A nanobody against the DUF1508 domain-containing protein of Kordia

A tryptophan, set on a strand among aromatic and charged neighbours, marks the binding site on our target, the DUF1508 domain-containing protein from Kordia. All structures here are predicted, and every verdict on binding is computed from their interfaces rather than measured.

Target sequence: MKWKGNKKFKEFITEDGYHLKAEYFQESKYWWIVYKNGKVLYRATSDTEYASSLQTAQAKAQQRMIRHLKSSTS

Starting nanobody: QVQLQESGGGLVQAGGSLRLSCTTSGFTDDNYVLSWFRQAPGEEREFVGEIWARDGFTRYADSVKGRFTISRDNAKNTFYLQMNSLKTEDTAVYYCARAGLGGININNLEKYDPWGQGTQVTVSS

A model of the two together, with the target as the first chain:
């Protein structure tokens, strides 16, 4: 997995049109979002969905992408 | 061209309310986020809250959550920041700014274009 960014922000773009972002929001809250072909598929919507680290936010975004991939092939 | 203009700032007593407006012009689609930031003297600009134009999703900084609400009036091309239960620490210049959906990053203010000119809010004890 080749994420690009810095300590507060990471993004990952796939060849099949996914765009994942993980971002420091405030204190120990990290926000994350998944796009497909320029449209939002999912984003963290509440404090309970924010991650406690950048790496965890990246993992949450990746898990959501994988869930969408599995649903698209069934 | 895309433009933003804030209005509605002023002097208000602690515990009071104030509504700021951000009037938009030149916007051609809804693929953007409208964000409010504020800056107290000697401080860096601080995220306050935002609204996603396409679906109305909002999020807020913890320091204002439950007290501030962002809304819009599509007929007037205007976004609002309703500020309730104001505190002296809310004293700042308030700005609205736009970012495209692919460029959202509250940790990189260069992604926001345009910015409004700012409106002063002063909360007295």
């Amino acid at each position: 997995m080749k994420w690009k960014g810095n300590k507060k922000f990471k993004e990952f773009i796939t060849e099949d049109g996914y765009h994942l972002k993980a971002e420091y929001f405030q204190e120990s809250k990290y926000w994350w979002i998944v796009y497909k072909n320029g449209k939002v598929l999912y984003r963290a919507t509440s404090d309970t969905e924010y991650a406690s680290s950048l790496q965890t936010a990246q993992a949450k975004a990746q898990q959501r992408m994988i869930r969408h991939l599995k649903s698209s092939t069934s | 061209q895309v433009q933003l203009q804030e209005s509605g700032g002023g002097l208000v007593q602690a515990g009071g309310s104030l509504r700021l407006s951000c009037t938009t012009s030149g916007f051609t689609d809804d693929n953007y986020v409208l964000s409010w930031f504020r800056q107290a003297p000697g401080e860096e600009r601080e995220f306050v809250g935002e609204i996603w134009a396409r679906d109305g999703f909002t999020r807020y900084a913890d320091s204002v959550k439950g007290r501030f609400t962002i809304s819009r009036d599509n007929a007037k091309n205007t976004f609002y920041l309703q500020m309730n239960s104001l505190k002296t620490e809310d004293t700042a210049v308030y700005y609205c700014a736009r970012a495209g959906l692919g460029g959202i990053n509250i940790n990189n203010l260069e992604k926001y274009d345009p910015w409004g000119q700012g409106t002063q809010v002063t909360v007295s004890s």

Numbering runs sequentially along each chain, without an antibody scheme. The tryptophan is target W31, and the binder's CDR2 loop covers it with W52 and R59. CDR3 uses its backbone to hydrogen-bond to target K21, E23 and Y35, while framework residues reach target F25, Q26, K29 and D47. Each variant is made from the baseline, the best design so far, and compared with it.

1. N107H, in CDR3, is predicted to be neutral. The asparagine rests against target K8 and Y24 and hydrogen-bonds to the Y24 backbone. Histidine gives up K8 but keeps both interactions with Y24 and adds a bond to the target's F25 backbone, while the backbone of binder Y60 bonds to target Q26. These changes apparently balance, and N107 stays.

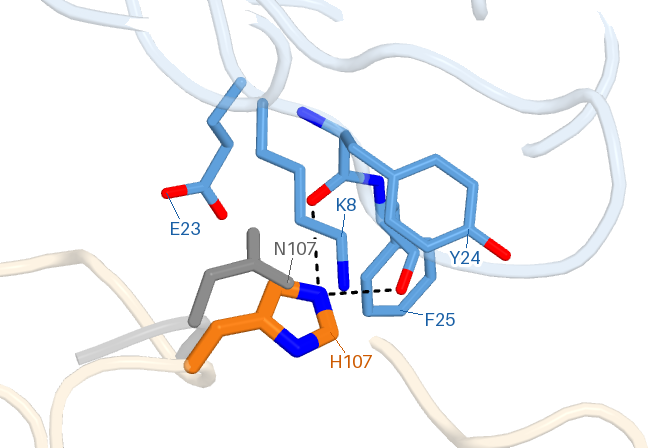
N107H, with the old side chain in gray, the new one in orange, and target K8, E23, Y24 and F25 in blue. The close-ups each come from a single predicted structure, whose polar contacts are dashed; the discussion ignores those that don't recur across predictions.

2. I104V, also in CDR3, is favored by the calculation and enters the baseline. Both residues hydrogen-bond through their backbone to target K21, and elsewhere binder W52 loses contact with target R43. Valine is one carbon smaller and may sit more easily in the loop, but the contacts do not explain the gain.

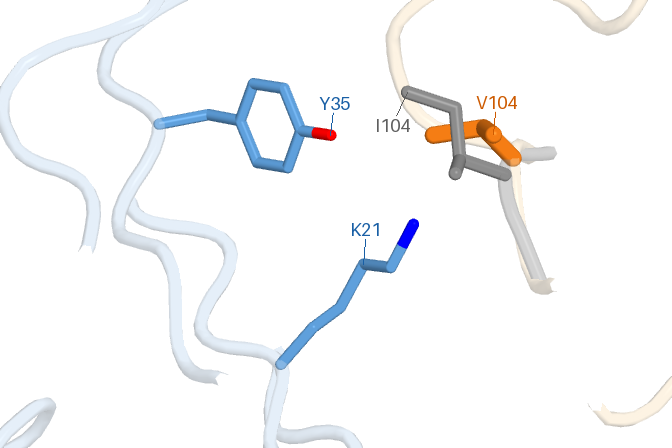
I104V beside target K21 and Y35.

3. R54K/L101I outperforms the baseline in silico, so both replacements are carried forward. Position 54 in CDR2 has no lasting target contact with either side chain, and position 101 in CDR3 keeps its backbone bond to target Y35. Target E23 gains contact with binder N105 and loses a salt bridge to binder R59. Neither replacement can be credited alone.

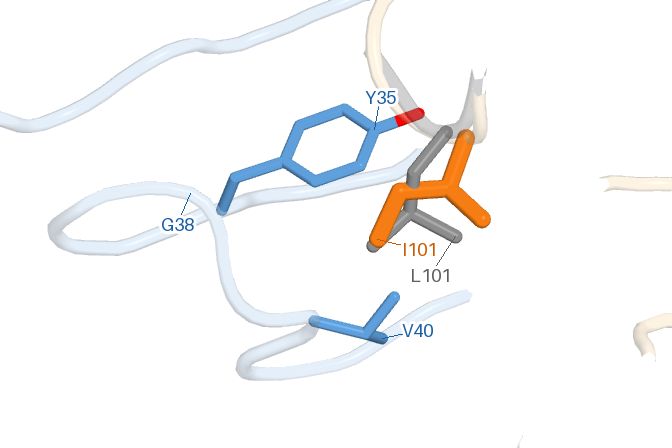
L101I with target Y35, G38 and V40.

4. I101Y is predicted to be deleterious, and isoleucine remains. Tyrosine preserves the backbone bond to target Y35 and also leans on target V40. Binder W52 now reaches Y35 too, while binder N105 parts from target E23. The ring may disturb its neighbours by more than its extra packing is worth.

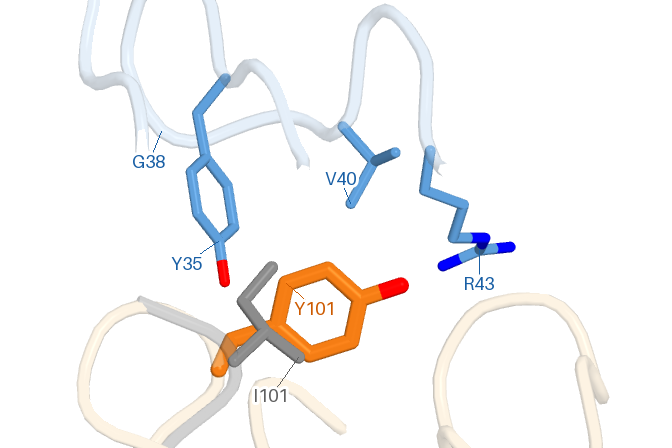
I101Y among target Y35, G38, V40 and R43.

5. The calculation disfavors N105L, in CDR3, and it is dropped. Leucine lies against target F9 and E23 just as asparagine does, and binder I106 and N107 even gain hydrogen bonds to E23. One possible cost is that a nonpolar side chain covers a carboxylate without offering it a polar partner.

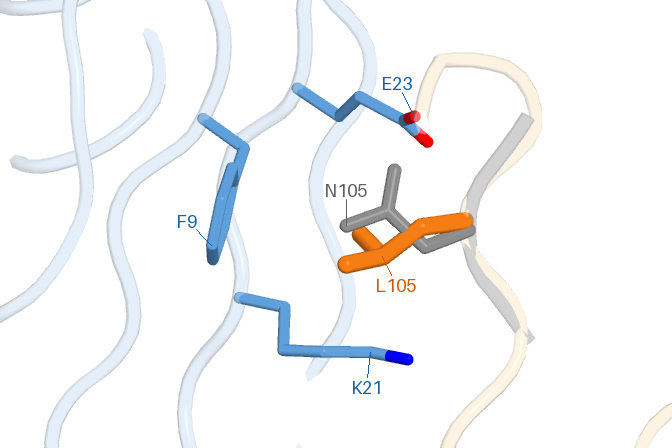
N105L near target F9, K21 and E23.

6. N107E is predicted to be severely damaging and is not kept. Glutamate still touches target K8 and Y24 and forms a salt bridge with K8, but the hydrogen bond to the Y24 backbone disappears. Target E23 also trades binder N105 for R59. Asparagine and histidine can both donate a side-chain hydrogen bond, whereas charged glutamate cannot, which suggests that a donor matters more here than a charge pair.

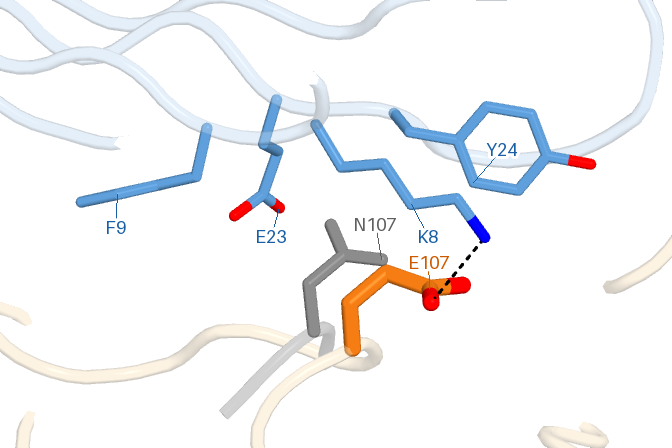
N107E with target K8, F9, E23 and Y24.

7. N105K underperforms badly in silico and is set aside. Asparagine's packing against target F9 and E23 gives way to a backbone bond to E23, and the new positive charge lies close to target K21. Binder V104 also loses its backbone bond to K21. Repulsion between the two lysines plausibly unsettles this stretch of CDR3.

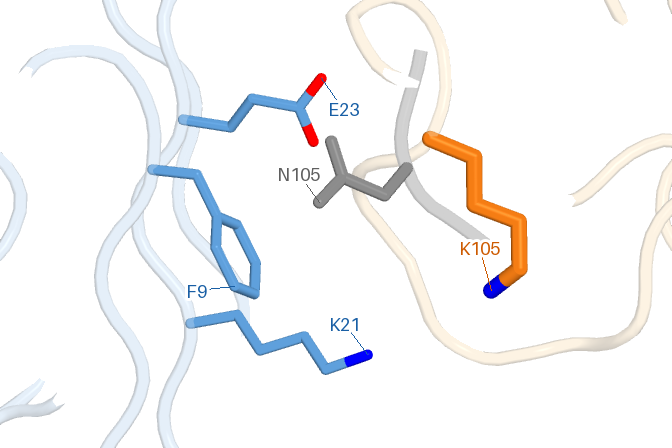
N105K alongside target F9, K21 and E23.

8. R59L/V104K is strongly disfavored by the calculation, so neither replacement stays. In CDR2, arginine spans target F25 and W31, whereas leucine touches W31 and T45 and leaves F25. Lysine at 104 retains valine's backbone bond to target K21. Binder I106 picks up target W31, and binder N105 loses target E23. The shorter reach at 59 or the long, charged side chain at 104 could be responsible, and the pair does not separate them.

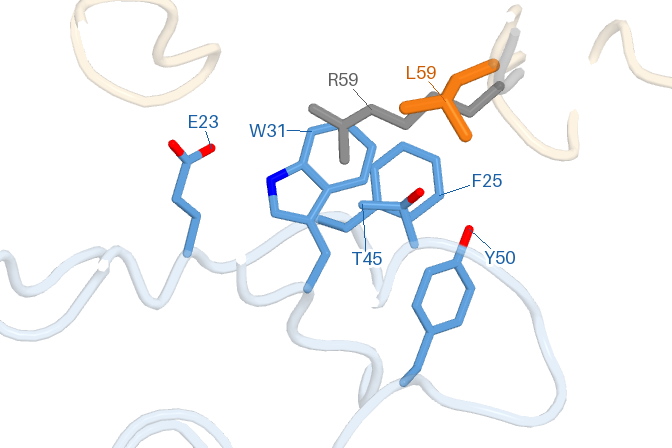
R59L with target E23, F25, W31, T45 and Y50.

9. G102L, in CDR3, is predicted to be advantageous and joins the baseline. Glycine offers only a backbone bond to target K21. Leucine keeps that bond and settles against target Y35 and G38, while target E23 exchanges its contact with binder N105 for a salt bridge to R59. The likely benefit is that a hydrophobic side chain now covers aromatic surface beyond glycine's reach.

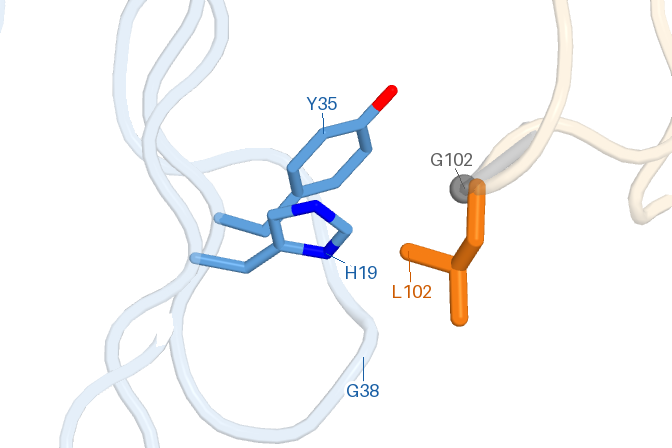
G102L beside target H19, Y35 and G38.

10. K54G is predicted to be tolerated, with no real gain, so lysine stays. Neither residue makes a persistent contact with the target, which probably explains why the whole side chain can go with little effect.

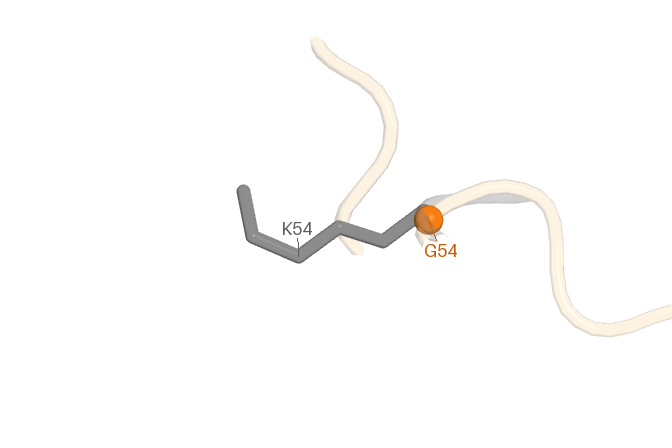
K54G, with no target residue close enough to be drawn.

11. W52M, in CDR2, is predicted to be highly deleterious and is discarded. The binder's tryptophan lies across target W31, I33 and V40, whereas methionine only grazes these and target Y35 and R43. In CDR3, I101 gains a backbone bond to target K21, and L102 shifts from target G38 to H19. Hydrophobicity alone seems insufficient, since a thin, flexible chain cannot cover this patch as a broad ring does.

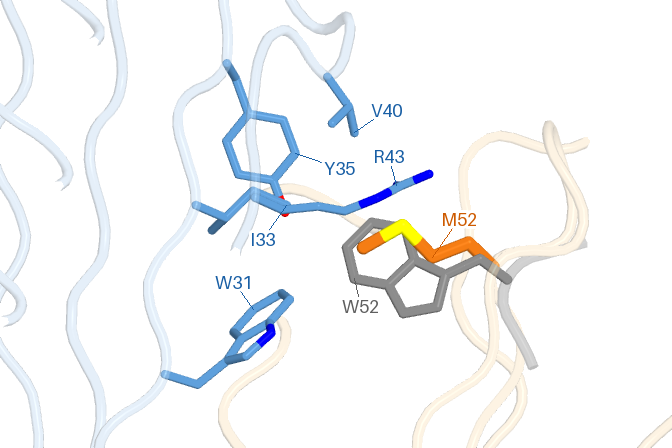
W52M facing target W31, I33, Y35, V40 and R43.

12. V104Y underperforms in silico, leaving valine in place. The backbone bond to target K21 survives and the ring reaches target W31, but binder N107 no longer rests against target Y24. Since valine also outranks isoleucine, this position appears to suit a small side chain.

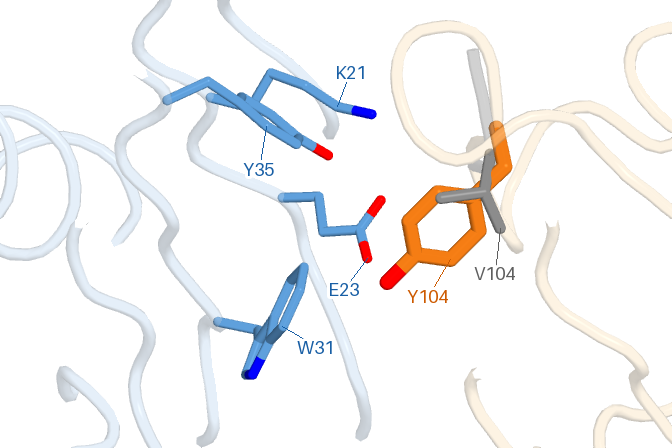
V104Y with target K21, E23, W31 and Y35.

13. The calculation strongly disfavors R59E, and arginine is retained. In the baseline it pairs with target E23 and lies against target F25 and W31. The variant cannot be placed reliably on the target, so its contacts are unknown. Charge reversal would be expected to turn attraction to E23 into repulsion.

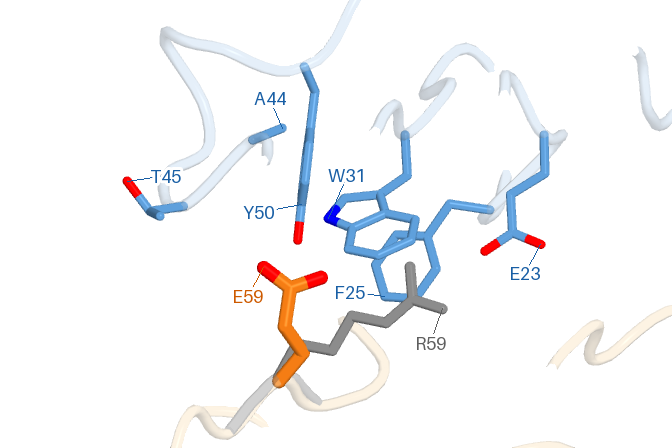
R59E laid onto the baseline's pose, with target E23, F25, W31, A44, T45 and Y50.

14. F57E/N105G is predicted to be very damaging and is not adopted. In CDR2, phenylalanine packs against target R43 and T45, while glutamate hardly meets R43 despite its opposite charge. Glycine at 105 gives up target F9 and merely brushes E23. Binder R59 loses its salt bridge, and binder N107 its packing against target Y24. Both replacements remove contact surface, so either may contribute.

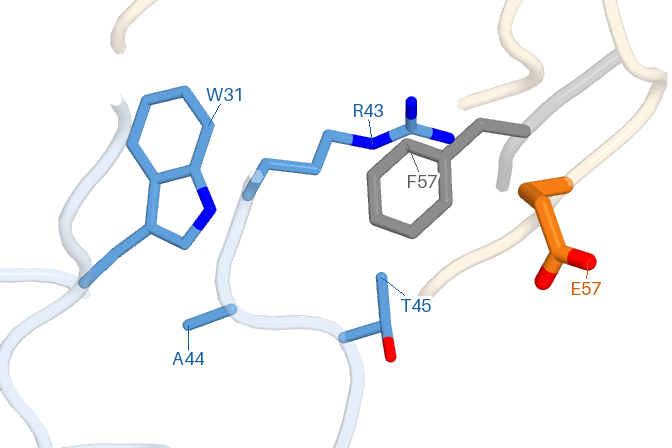
F57E near target W31, R43, A44 and T45.

15. W52E/N105F underperforms by a wide margin in silico and is also dropped. Glutamate at 52 swaps the packing against target W31, I33 and V40 for a salt bridge to target R43. Phenylalanine at 105 extends from target F9 to K10, E11, K21 and E23, and neighbouring CDR3 residues gain hydrogen bonds to E23. Binder R59 and K65 lose their salt bridges. Given W52M, the missing tryptophan is a reasonable suspect, although this variant does not isolate it.

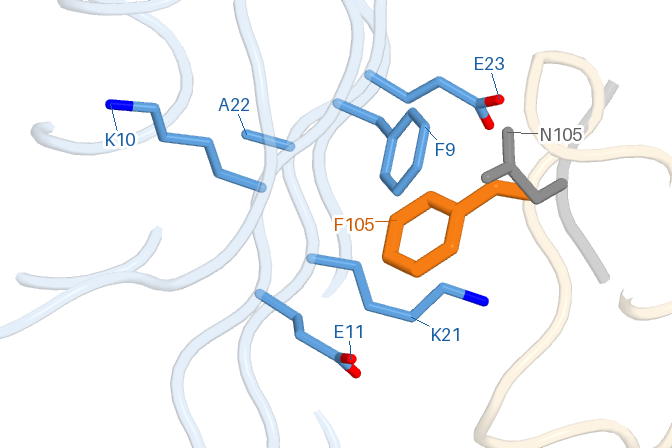
N105F with target F9, K10, E11, K21, A22 and E23.

16. I101V is predicted to be neutral, and the baseline keeps isoleucine. Both beta-branched residues make the same backbone bond to target Y35, so isoleucine's extra carbon seems to add little.

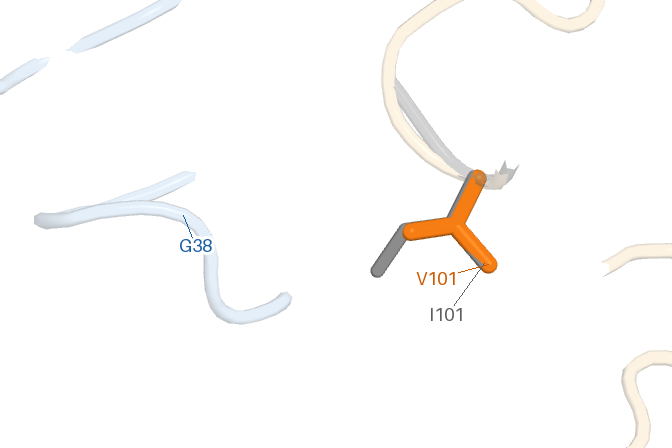
I101V beside target G38.

The best design of the series carries R54K/L101I/G102L/I104V. It far outperforms the starting nanobody in silico, and its interface is predicted with confidence.

Final sequence: QVQLQESGGGLVQAGGSLRLSCTTSGFTDDNYVLSWFRQAPGEEREFVGEIWAKDGFTRYADSVKGRFTISRDNAKNTFYLQMNSLKTEDTAVYYCARAGILGVNINNLEKYDPWGQGTQVTVSS

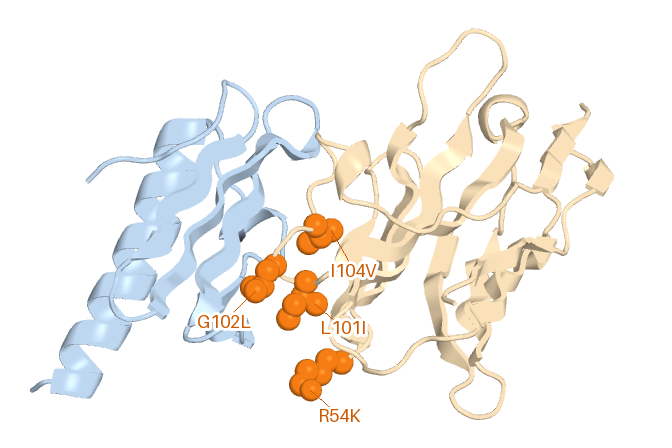
The final complex, with the target in pale blue, the binder in pale orange, and side chains that differ from the start as orange spheres.

The predictions favor a binder whose CDR2 covers the surface around target W31 with large side chains. That means tryptophan at 52 for the hydrophobic patch, and arginine at 59 to combine aromatic packing with a salt bridge to target E23. The best design also keeps F57 against target R43 and T45, and D55 paired with R43. Its framework residues F47, D62 and K65 meet target F25, K29 and D47 respectively, though these positions and D55 are never varied.

In CDR3, the calculation favors preserving the backbone bonds to target K21 and Y35, with isoleucine or valine at 101, leucine at 102 and compact valine at 104. It prefers asparagine at 105, and a hydrogen-bond donor, asparagine or histidine, at 107. It disfavors tyrosine at 101 or 104, leucine or lysine at 105, glutamate at 59 or 107, and loss of the ring at 52. An added contact or salt bridge is not by itself a predicted gain, especially when existing packing or a bond to the target's backbone is given up for it.